# Side-chain changes in a minibinder against invasion protein IalB

Target, invasion protein IalB from Devosiaceae (possibly a single domain): MNLRTALFAAASLALSGAAHGQEAPASTLPGGASLVTETHGDWTVTCTTPASGKQCAFSQALADSQSGQRVLMLELTPPQDGTLAGMLVGPFGLNFANGLALAVDGEGLGAPLPFLTCIPTGCLVPLSFDSAQLDQLKAGATLTATGIGADTQQPVPISVSLTGFTRALERTAELAQ

Starting minibinder, 63 residues: QNKKYRRIFLDDELNGEELMKLAVFFIQMFAKYRKMLSEGETSDENFKDYAKEFDEIYDEDFG

Computed backbone of the complex, before any changes:
């Protein structure tokens, strides 16, 4: 029934393409791409163009060196009003009551953060950094996320490189414009 | 070994394609989260509803 509706959507793109180019204004990526990835130091910038508009983030992912299992992913979005927001996906088996402590080069980065929920990929921790915390991240070498193991009751520190952090942040903001 | 963890890049053939799909998924879900916050939808029920939606979409796309 609605295959013809999909063809009308394609015809709308063709009509726009004929008059004003092939890309949506202000929401396109270089070369009209629908997905862009760039590496800046140890960080990856990713942008997509879903129907809801262009979206960009920069991220780092870590795996256990022995098993190859993914243990952490950190994803941050372009800054807004001097704040940096994101999501951390941590490993299973951490005690939720203790939260997740963050530090930059051994200096605490706010209070321990609460877990939101767990999904099949890991346990989610929402991130929100103010301008002072963002400056601390830009100046640092290593971000360490520390949880408490539920079984061991011991700290589980996971170190995230900040090499390329500032460049990735700036590039993500540029692409998101 | 001194390093318990190693970095994964999105173009790593071992995990690159899976990681890229996951990054795209998180970009989209984080946009929903930020929209929820900007609209003042910050009750405990709002966060529970977001987590439920996150889990449902994840199951649809990766289940």
């Amino acid at each position: 029934m609605n295959l013809r509706t999909a063809l009308f959507a394609a015809a709308s793109l063709a009509l726009s393409g004929a008059a004003h180019g092939q890309e949506a204004p202000a929401s396109t990526l270089p070369g009209g791409a629908s997905l862009v990835t760039e590496t800046h130091g140890d960080w990856t910038v990713t942008c997509t163009t879903p129907a809801s508009g262009k979206q960009c983030a920069f991220s780092q992912a870590l795996a256990d060196s022995q098993s190859g299992q993914r243990v952490l992913m950190l994803e941050l979005t372009p800054p807004q009003d001097g704040t940096l927001a994101g999501m951390l996906v941590g490993p299973f088996g951490l005690n939720f009551a203790n939260g997740l402590a963050l530090a930059v080069d051994g200096e605490g980065l706010g209070a321990p953060l609460p877990f939101l929920t767990c999904i099949p990929t890991g346990c989610l921790v929402p991130l929100s950094f103010d301008s002072a915390q963002l400056d601390q991240l830009k100046a640092g070498a290593t971000l360490t996320a520390t949880g408490i193991g539920a079984d061991t009751q011991q700290p589980v520190p996971i170190s995230v490189s900040l090499t390329g952090f500032t460049r990735a942040l700036e590039r993500t903001a540029e692409l998101a414009q | 070994q001194n390093k318990k963890y190693r970095r994964i890049f999105l173009d790593d053939e071992l995990n690159g394609e899976e990681l890229m799909k996951l990054a795209v998924f998180f970009i989209q879900m984080f946009a929903k989260y930020r929209k929820m916050l900007s609209e003042g939808e910050t009750s405990d029920e709002n966060f529970k509803d977001y987590a439920k939606e996150f889990d449902e979409i994840y199951d649809e796309d990766f289940g």

The site lay mainly across the target's β-strands. A short binder strand and its flanking loops formed backbone hydrogen bonds with target A61, A63 and S65. The binder's first helix covered a largely nonpolar surface around target M73, M87 and V89, while its second helix lay beside target L116, T117 and I119.

All structures and binding changes here were computed, not measured. Each candidate was built on the best design so far, called the template, and compared with it.

## L10Q

Giving the binder L10Q produced essentially no change in predicted binding. The loop leucine had rested against target T44. Glutamine instead met target T39 and D42 and hydrogen-bonded to the backbone of G41 and D42, apparently an even trade. The template kept leucine.

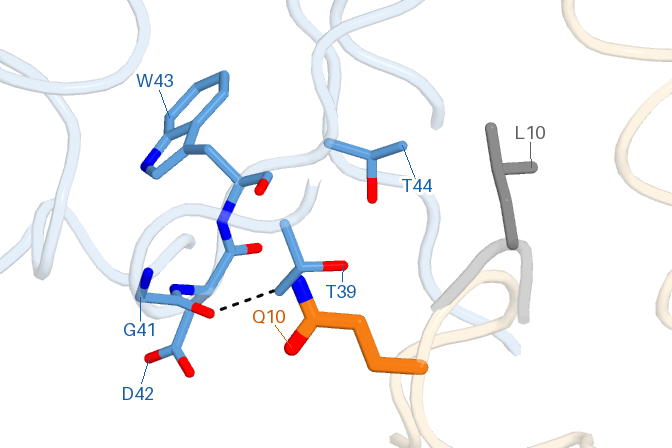
L10Q beside target T39, G41, D42 and T44, with the old side chain gray, the new one orange and target residues blue. Throughout, dashed lines are the polar contacts of just the one model drawn; the description keeps to bonds found in a majority of the models.

## R6V

R6V, placed in the template, shifted predicted binding unfavorably. Arginine in the binder's strand had paired through its backbone with target A63 and leaned on S65. The candidate could not be positioned reliably on the target, so the cause remained unclear.

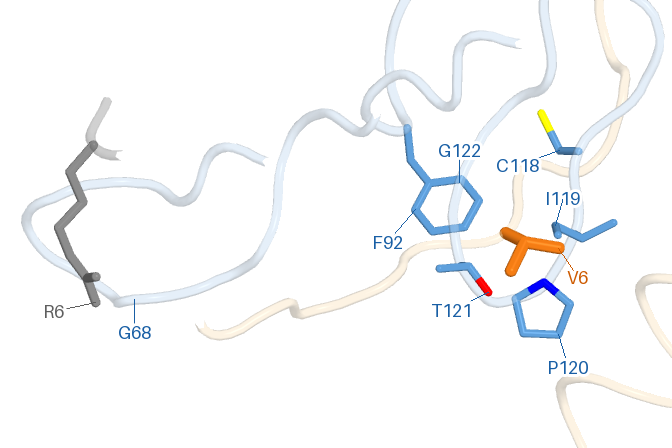
R6V overlaid on the earlier pose, with target residues including G68, F92, I119 and P120.

## F54D

F54D was predicted to roughly preserve affinity and was not retained. Phenylalanine on the second helix had touched target I119 and L124, whereas aspartate found no lasting partner. Binder F47 gained contact with target L124 and binder K48 with target T117, which may have compensated.

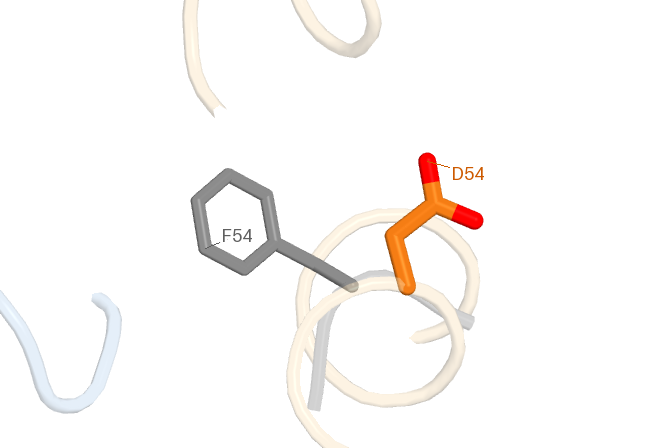
F54D with the old binder overlaid on the new pose and no target residue near enough to draw.

## R7V

The R7V candidate was modelled to bind far more tightly and became the template. Arginine in the strand had contacted target D42, Q60 and L62, forming a salt bridge with D42. Valine kept those neighbors without the charge pair. Its β-branched shape favors strands, so it may have steadied the backbone pairing on either side, a benefit that can outweigh an exposed salt bridge.

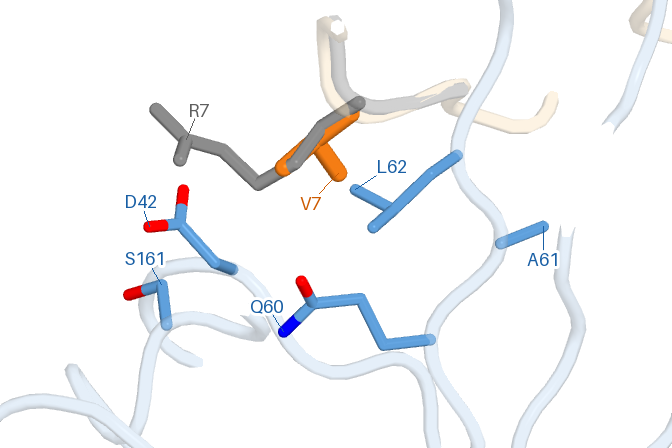
R7V beside target D42, Q60, A61 and L62.

## N15T

With N15T, the predicted association was much weaker than the template's. Asparagine on the first helix had hydrogen-bonded to the backbone of target G68, while threonine made no persistent contact. Although both are polar, threonine's shorter reach probably prevented it from replacing the amide.

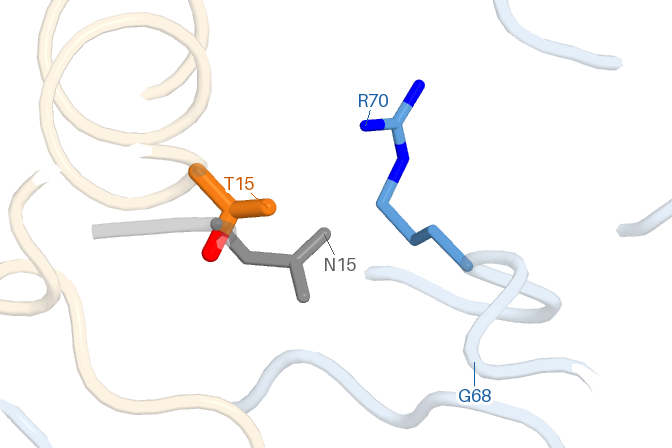
N15T near target G68 and R70.

## V24F

The V24F mutation hurt predicted binding. Valine on the first helix had only grazed target L35 and T46. Phenylalanine reached target T48, but binder F26, F54 and Y58 lost contact with target M73, I119 and T121, respectively. The local gain may have cost better packing elsewhere.

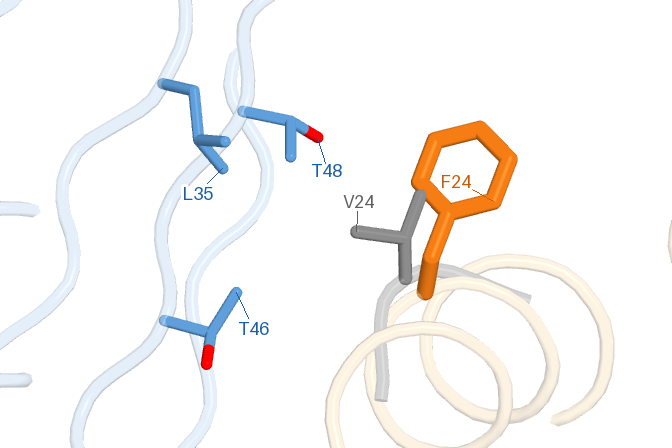
V24F beside target L35, T46 and T48.

## K3H and Y5Q

Giving the binder K3H and Y5Q resulted in a large predicted loss of binding. Binder K3 had hydrogen-bonded through its backbone to target S65, and the strand's Y5 had lain against target V71 and I158. No dependable pose emerged for the candidate. Removing a ring from these nonpolar partners was a plausible cause, but neither mutation was tested alone.

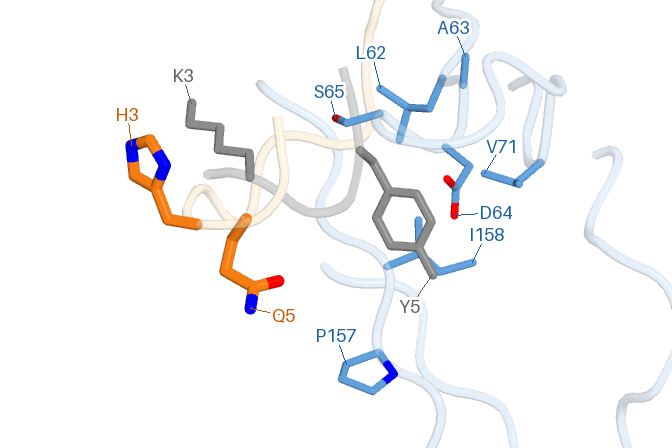
K3H and Y5Q overlaid on the earlier pose, near target S65, V71, P157 and I158.

## F30I

F30I shifted predicted binding strongly for the better and joined R7V in the template. Phenylalanine on the first helix had contacted target E75, M87 and L124. Isoleucine kept M87 and settled against target T77, A85 and G86, while binder F26 gained target M87 and L124. The smaller side chain seemed to fit this patch and leave room for the neighboring ring.

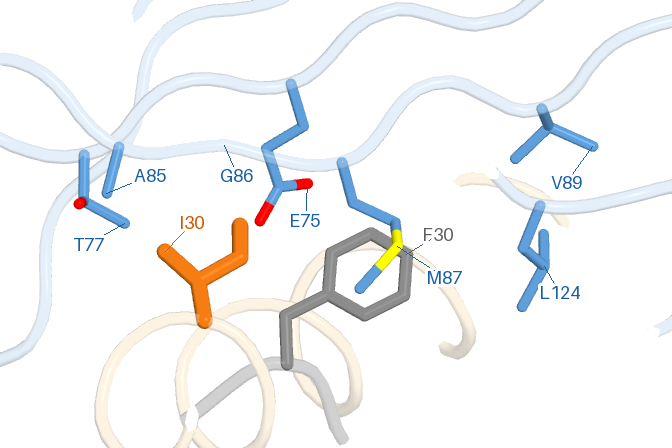
F30I among target E75, T77, A85, G86, M87 and L124.

## F47Y

Compared with the template, F47Y was expected to leave affinity about the same. Both rings, on the second helix, lay against target P114, L116 and P126. Tyrosine added a hydrogen bond to the P114 backbone but no longer touched target F115. The new bond may only have repaid the cost of taking the hydroxyl out of water, and phenylalanine stayed.

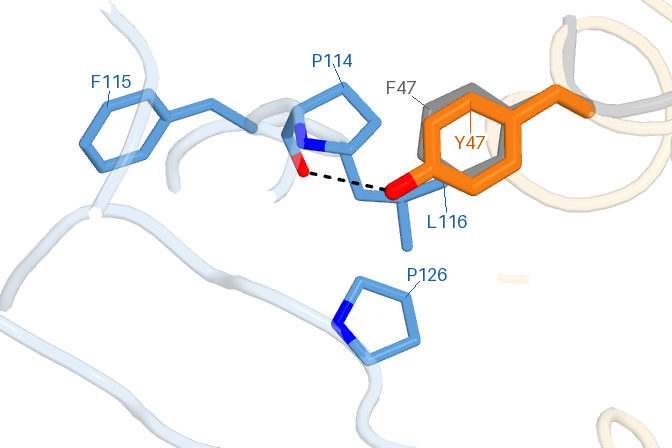
F47Y beside target P114, F115, L116 and P126.

## F54Y

The F54Y candidate was predicted to bind far less tightly than the template. Phenylalanine had covered target L116, T117 and L124, but tyrosine met T121 in a shifted pose, and binder F26 lost target L124. Since aspartate had been tolerated in an earlier template, polarity alone was an unlikely explanation. The longer, hydroxyl-tipped ring may simply not have fitted.

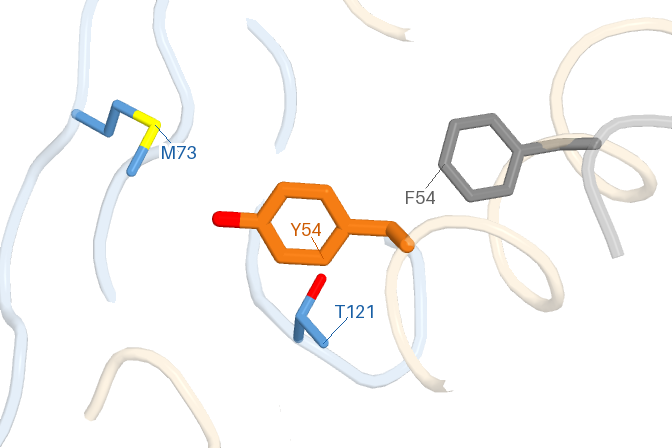
F54Y near target M73 and T121, with the old binder overlaid on the new pose.

## Y33V

In the Y33V candidate, the computed interaction was much weaker. Tyrosine on the first helix had rested on target P126, and valine touched target M87 and L116 as well. However, the binder moved, separating its L22 from target I119 and T121 and its F26 from target L124. The added neighbors probably reflected this displacement more than a better fit.

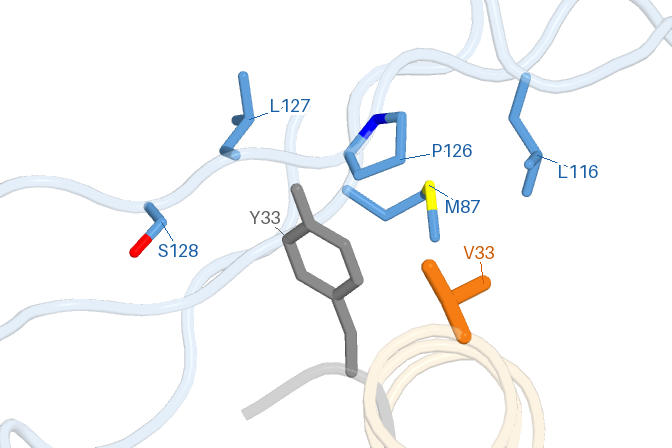
Y33V beside target M87, L116 and P126.

## A51L and D55V

Together, A51L and D55V hurt modelled binding. On the second helix, position 51 exchanged target L116 for L124, while position 55 gave up a hydrogen bond to target T117 for contact with I119. The pose also changed. Either the added bulk or the lost polar bond could have been responsible.

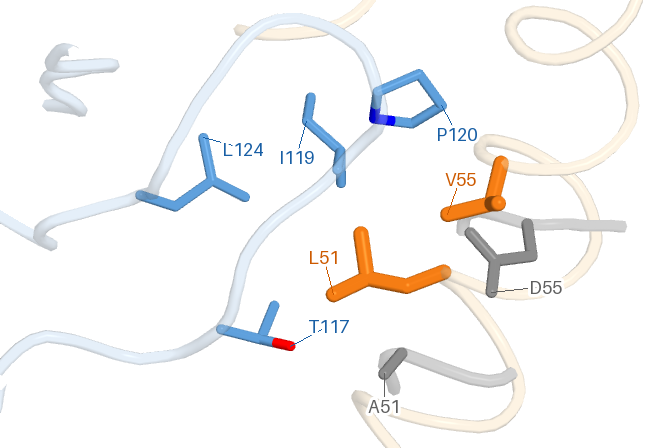
A51L and D55V near target T117, I119 and L124, with the old binder overlaid on the new pose.

## I8V

When the binder took on I8V, predicted binding was essentially unchanged. This loop position kept its backbone hydrogen bond with target A61 and its packing against A61 and A63, but lost target L62 and R70. Isoleucine's extra carbon thus appeared dispensable, though the template retained it.

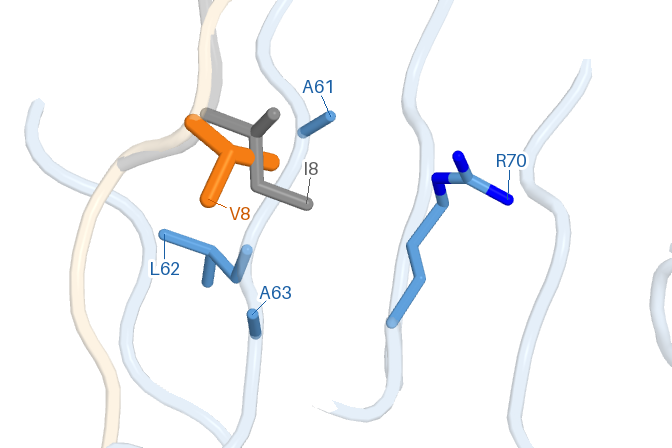
I8V beside target A61, L62, A63 and R70.

## R6Q and L19I

R6Q and L19I, placed in the template, left predicted binding about where it was and were not kept. Glutamine preserved the strand's backbone bond to target A63 and added contact with S65. On the first helix, isoleucine lost leucine's contact with target R70. Beside R6V, this hinted that position 6 preferred a long polar side chain, although the paired mutations could have offset each other.

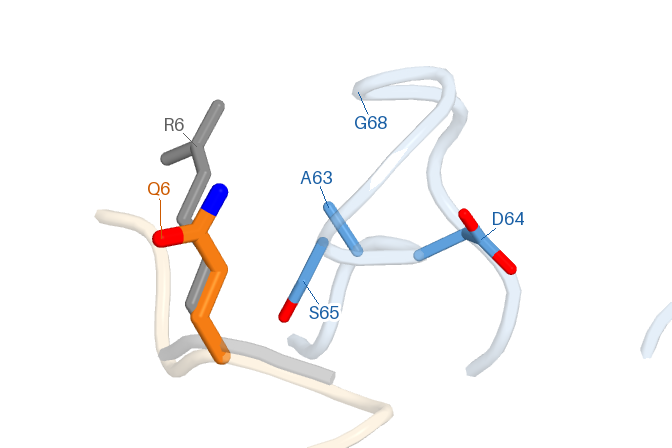
R6Q near target A63, D64, S65 and G68.

## R34G and Y50W

R34G with Y50W was predicted to reduce affinity sharply. Arginine on the first helix had touched target Q80 and A85 and hydrogen-bonded to T83, all of which glycine gave up. On the second helix, tryptophan kept tyrosine's partner, target L116, and added M87 and L124. The binder shifted, and its F26 lost target M87. Glycine may have loosened the helix, or tryptophan may have crowded the interface.

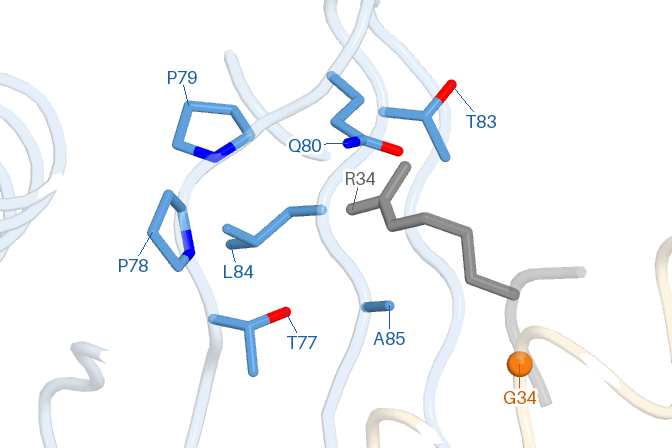
R34G beside target Q80, T83 and A85.

## D11Q and E18Q

The candidate carrying D11Q and E18Q was computed to bind far less tightly. Neither acidic residue had held a stable target contact in the template. In the binder's loop, Q11 now touched target T37 and hydrogen-bonded to T39, while Q18 on the first helix stayed unengaged. The pose moved, and binder L22 and F26 lost packing. The local contacts did not explain why.

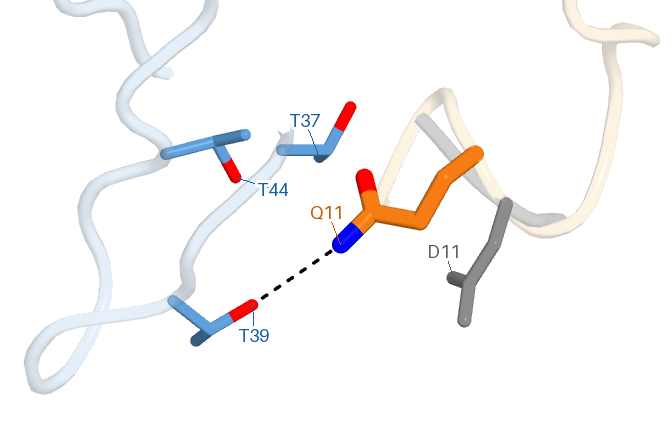
D11Q near target T37, T39 and T44.

## R34M and F54V

With R34M and F54V, the predicted association was stronger, and both entered the template. Methionine kept target A85 while giving up arginine's contacts with Q80 and T83. Valine only brushed target L116, T117 and L124, where phenylalanine had packed, along with I119. Elsewhere, binder R6, L10 and L14 gained target S65, T37 and G68, respectively. The pair may have let the whole binder seat better, but their separate contributions were unresolved.

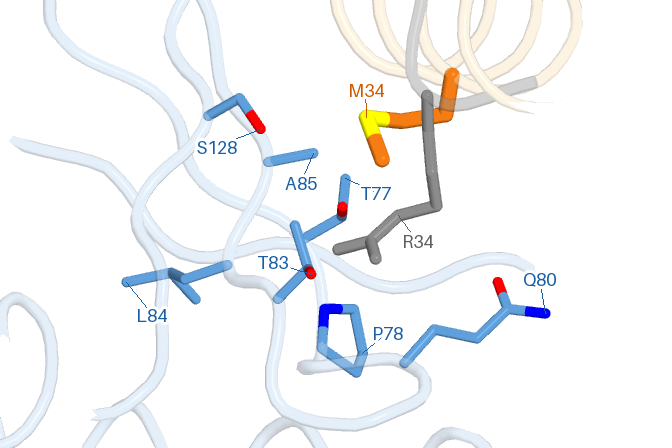
R34M beside target Q80, T83 and A85.

## L22R and V24Y

The combination of L22R and V24Y was about neutral for predicted binding and was not carried forward. On the first helix, position 22 traded packing against target R70 and M73 for a salt bridge with E75. Position 24 moved from target L35 to P50 and Q55. Given the V24F result, the salt bridge might have offset a cost of the ring, though tyrosine could also have been harmless here.

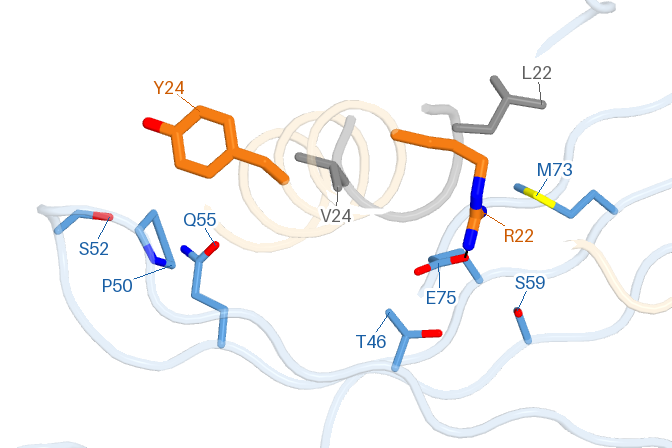
L22R and V24Y among target P50, Q55, M73 and E75.

## F26K

Giving the binder F26K caused a large loss of predicted binding. Phenylalanine on the first helix had nestled among target M73, E75, M87, V89 and L124. Lysine retained only E75, forming a salt bridge, and the binder changed position. A charge pair apparently could not replace broad hydrophobic packing.

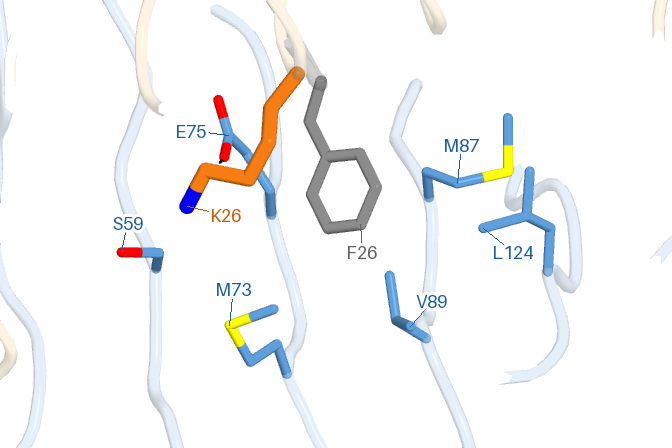
F26K among target M73, E75, M87, V89 and L124.

## The design with R7V, F30I, R34M and F54V

The best design of the series carried R7V, F30I, R34M and F54V. Its predicted binding was far better than that of the start, and its interface was modelled with confidence.

Final sequence: QNKKYRVIFLDDELNGEELMKLAVFFIQMIAKYMKMLSEGETSDENFKDYAKEVDEIYDEDFG

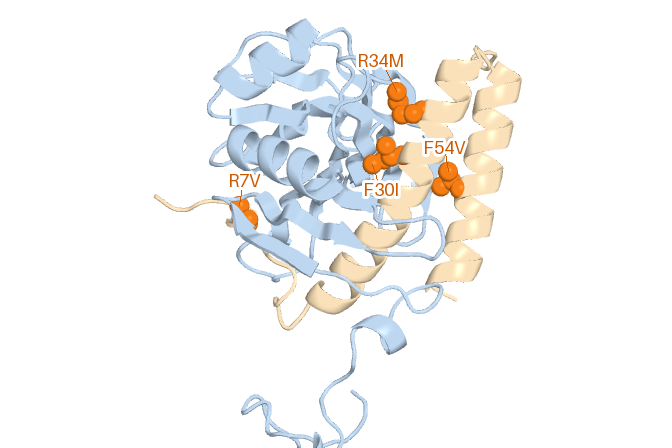
The final complex, with the target pale blue, the binder pale orange and side chains that differ from the start as orange spheres.

## What this target wants from a binder

The predictions favored a binder strand paired through its backbone with target A61, A63 and S65. Valine suited binder position 7 much better than arginine, despite the acidic target D42 nearby. A long polar residue appeared suitable at position 6, and either isoleucine or valine served at position 8. Binder N15 was worth keeping for its bond to the target G68 backbone, as was, less certainly, binder Y5 against target V71 and I158.

On the first helix, the predictions favored nonpolar side chains of the right size: phenylalanine at 26 among target M73, M87, V89 and L124, isoleucine at 30 over target A85 and G86, and tyrosine at 33 on target P126. Methionine at 34 and valine at 54, on the second helix, were supported only as a pair.

The predictions argued against valine at binder positions 6 and 33, threonine at 15, phenylalanine at 24, lysine at 26 and tyrosine at 54. They also disfavored the pairs K3H with Y5Q, A51L with D55V, R34G with Y50W, and D11Q with E18Q. New hydrogen bonds or salt bridges did not reliably help, and the favored mutations refined the fit while leaving the overall pose in place.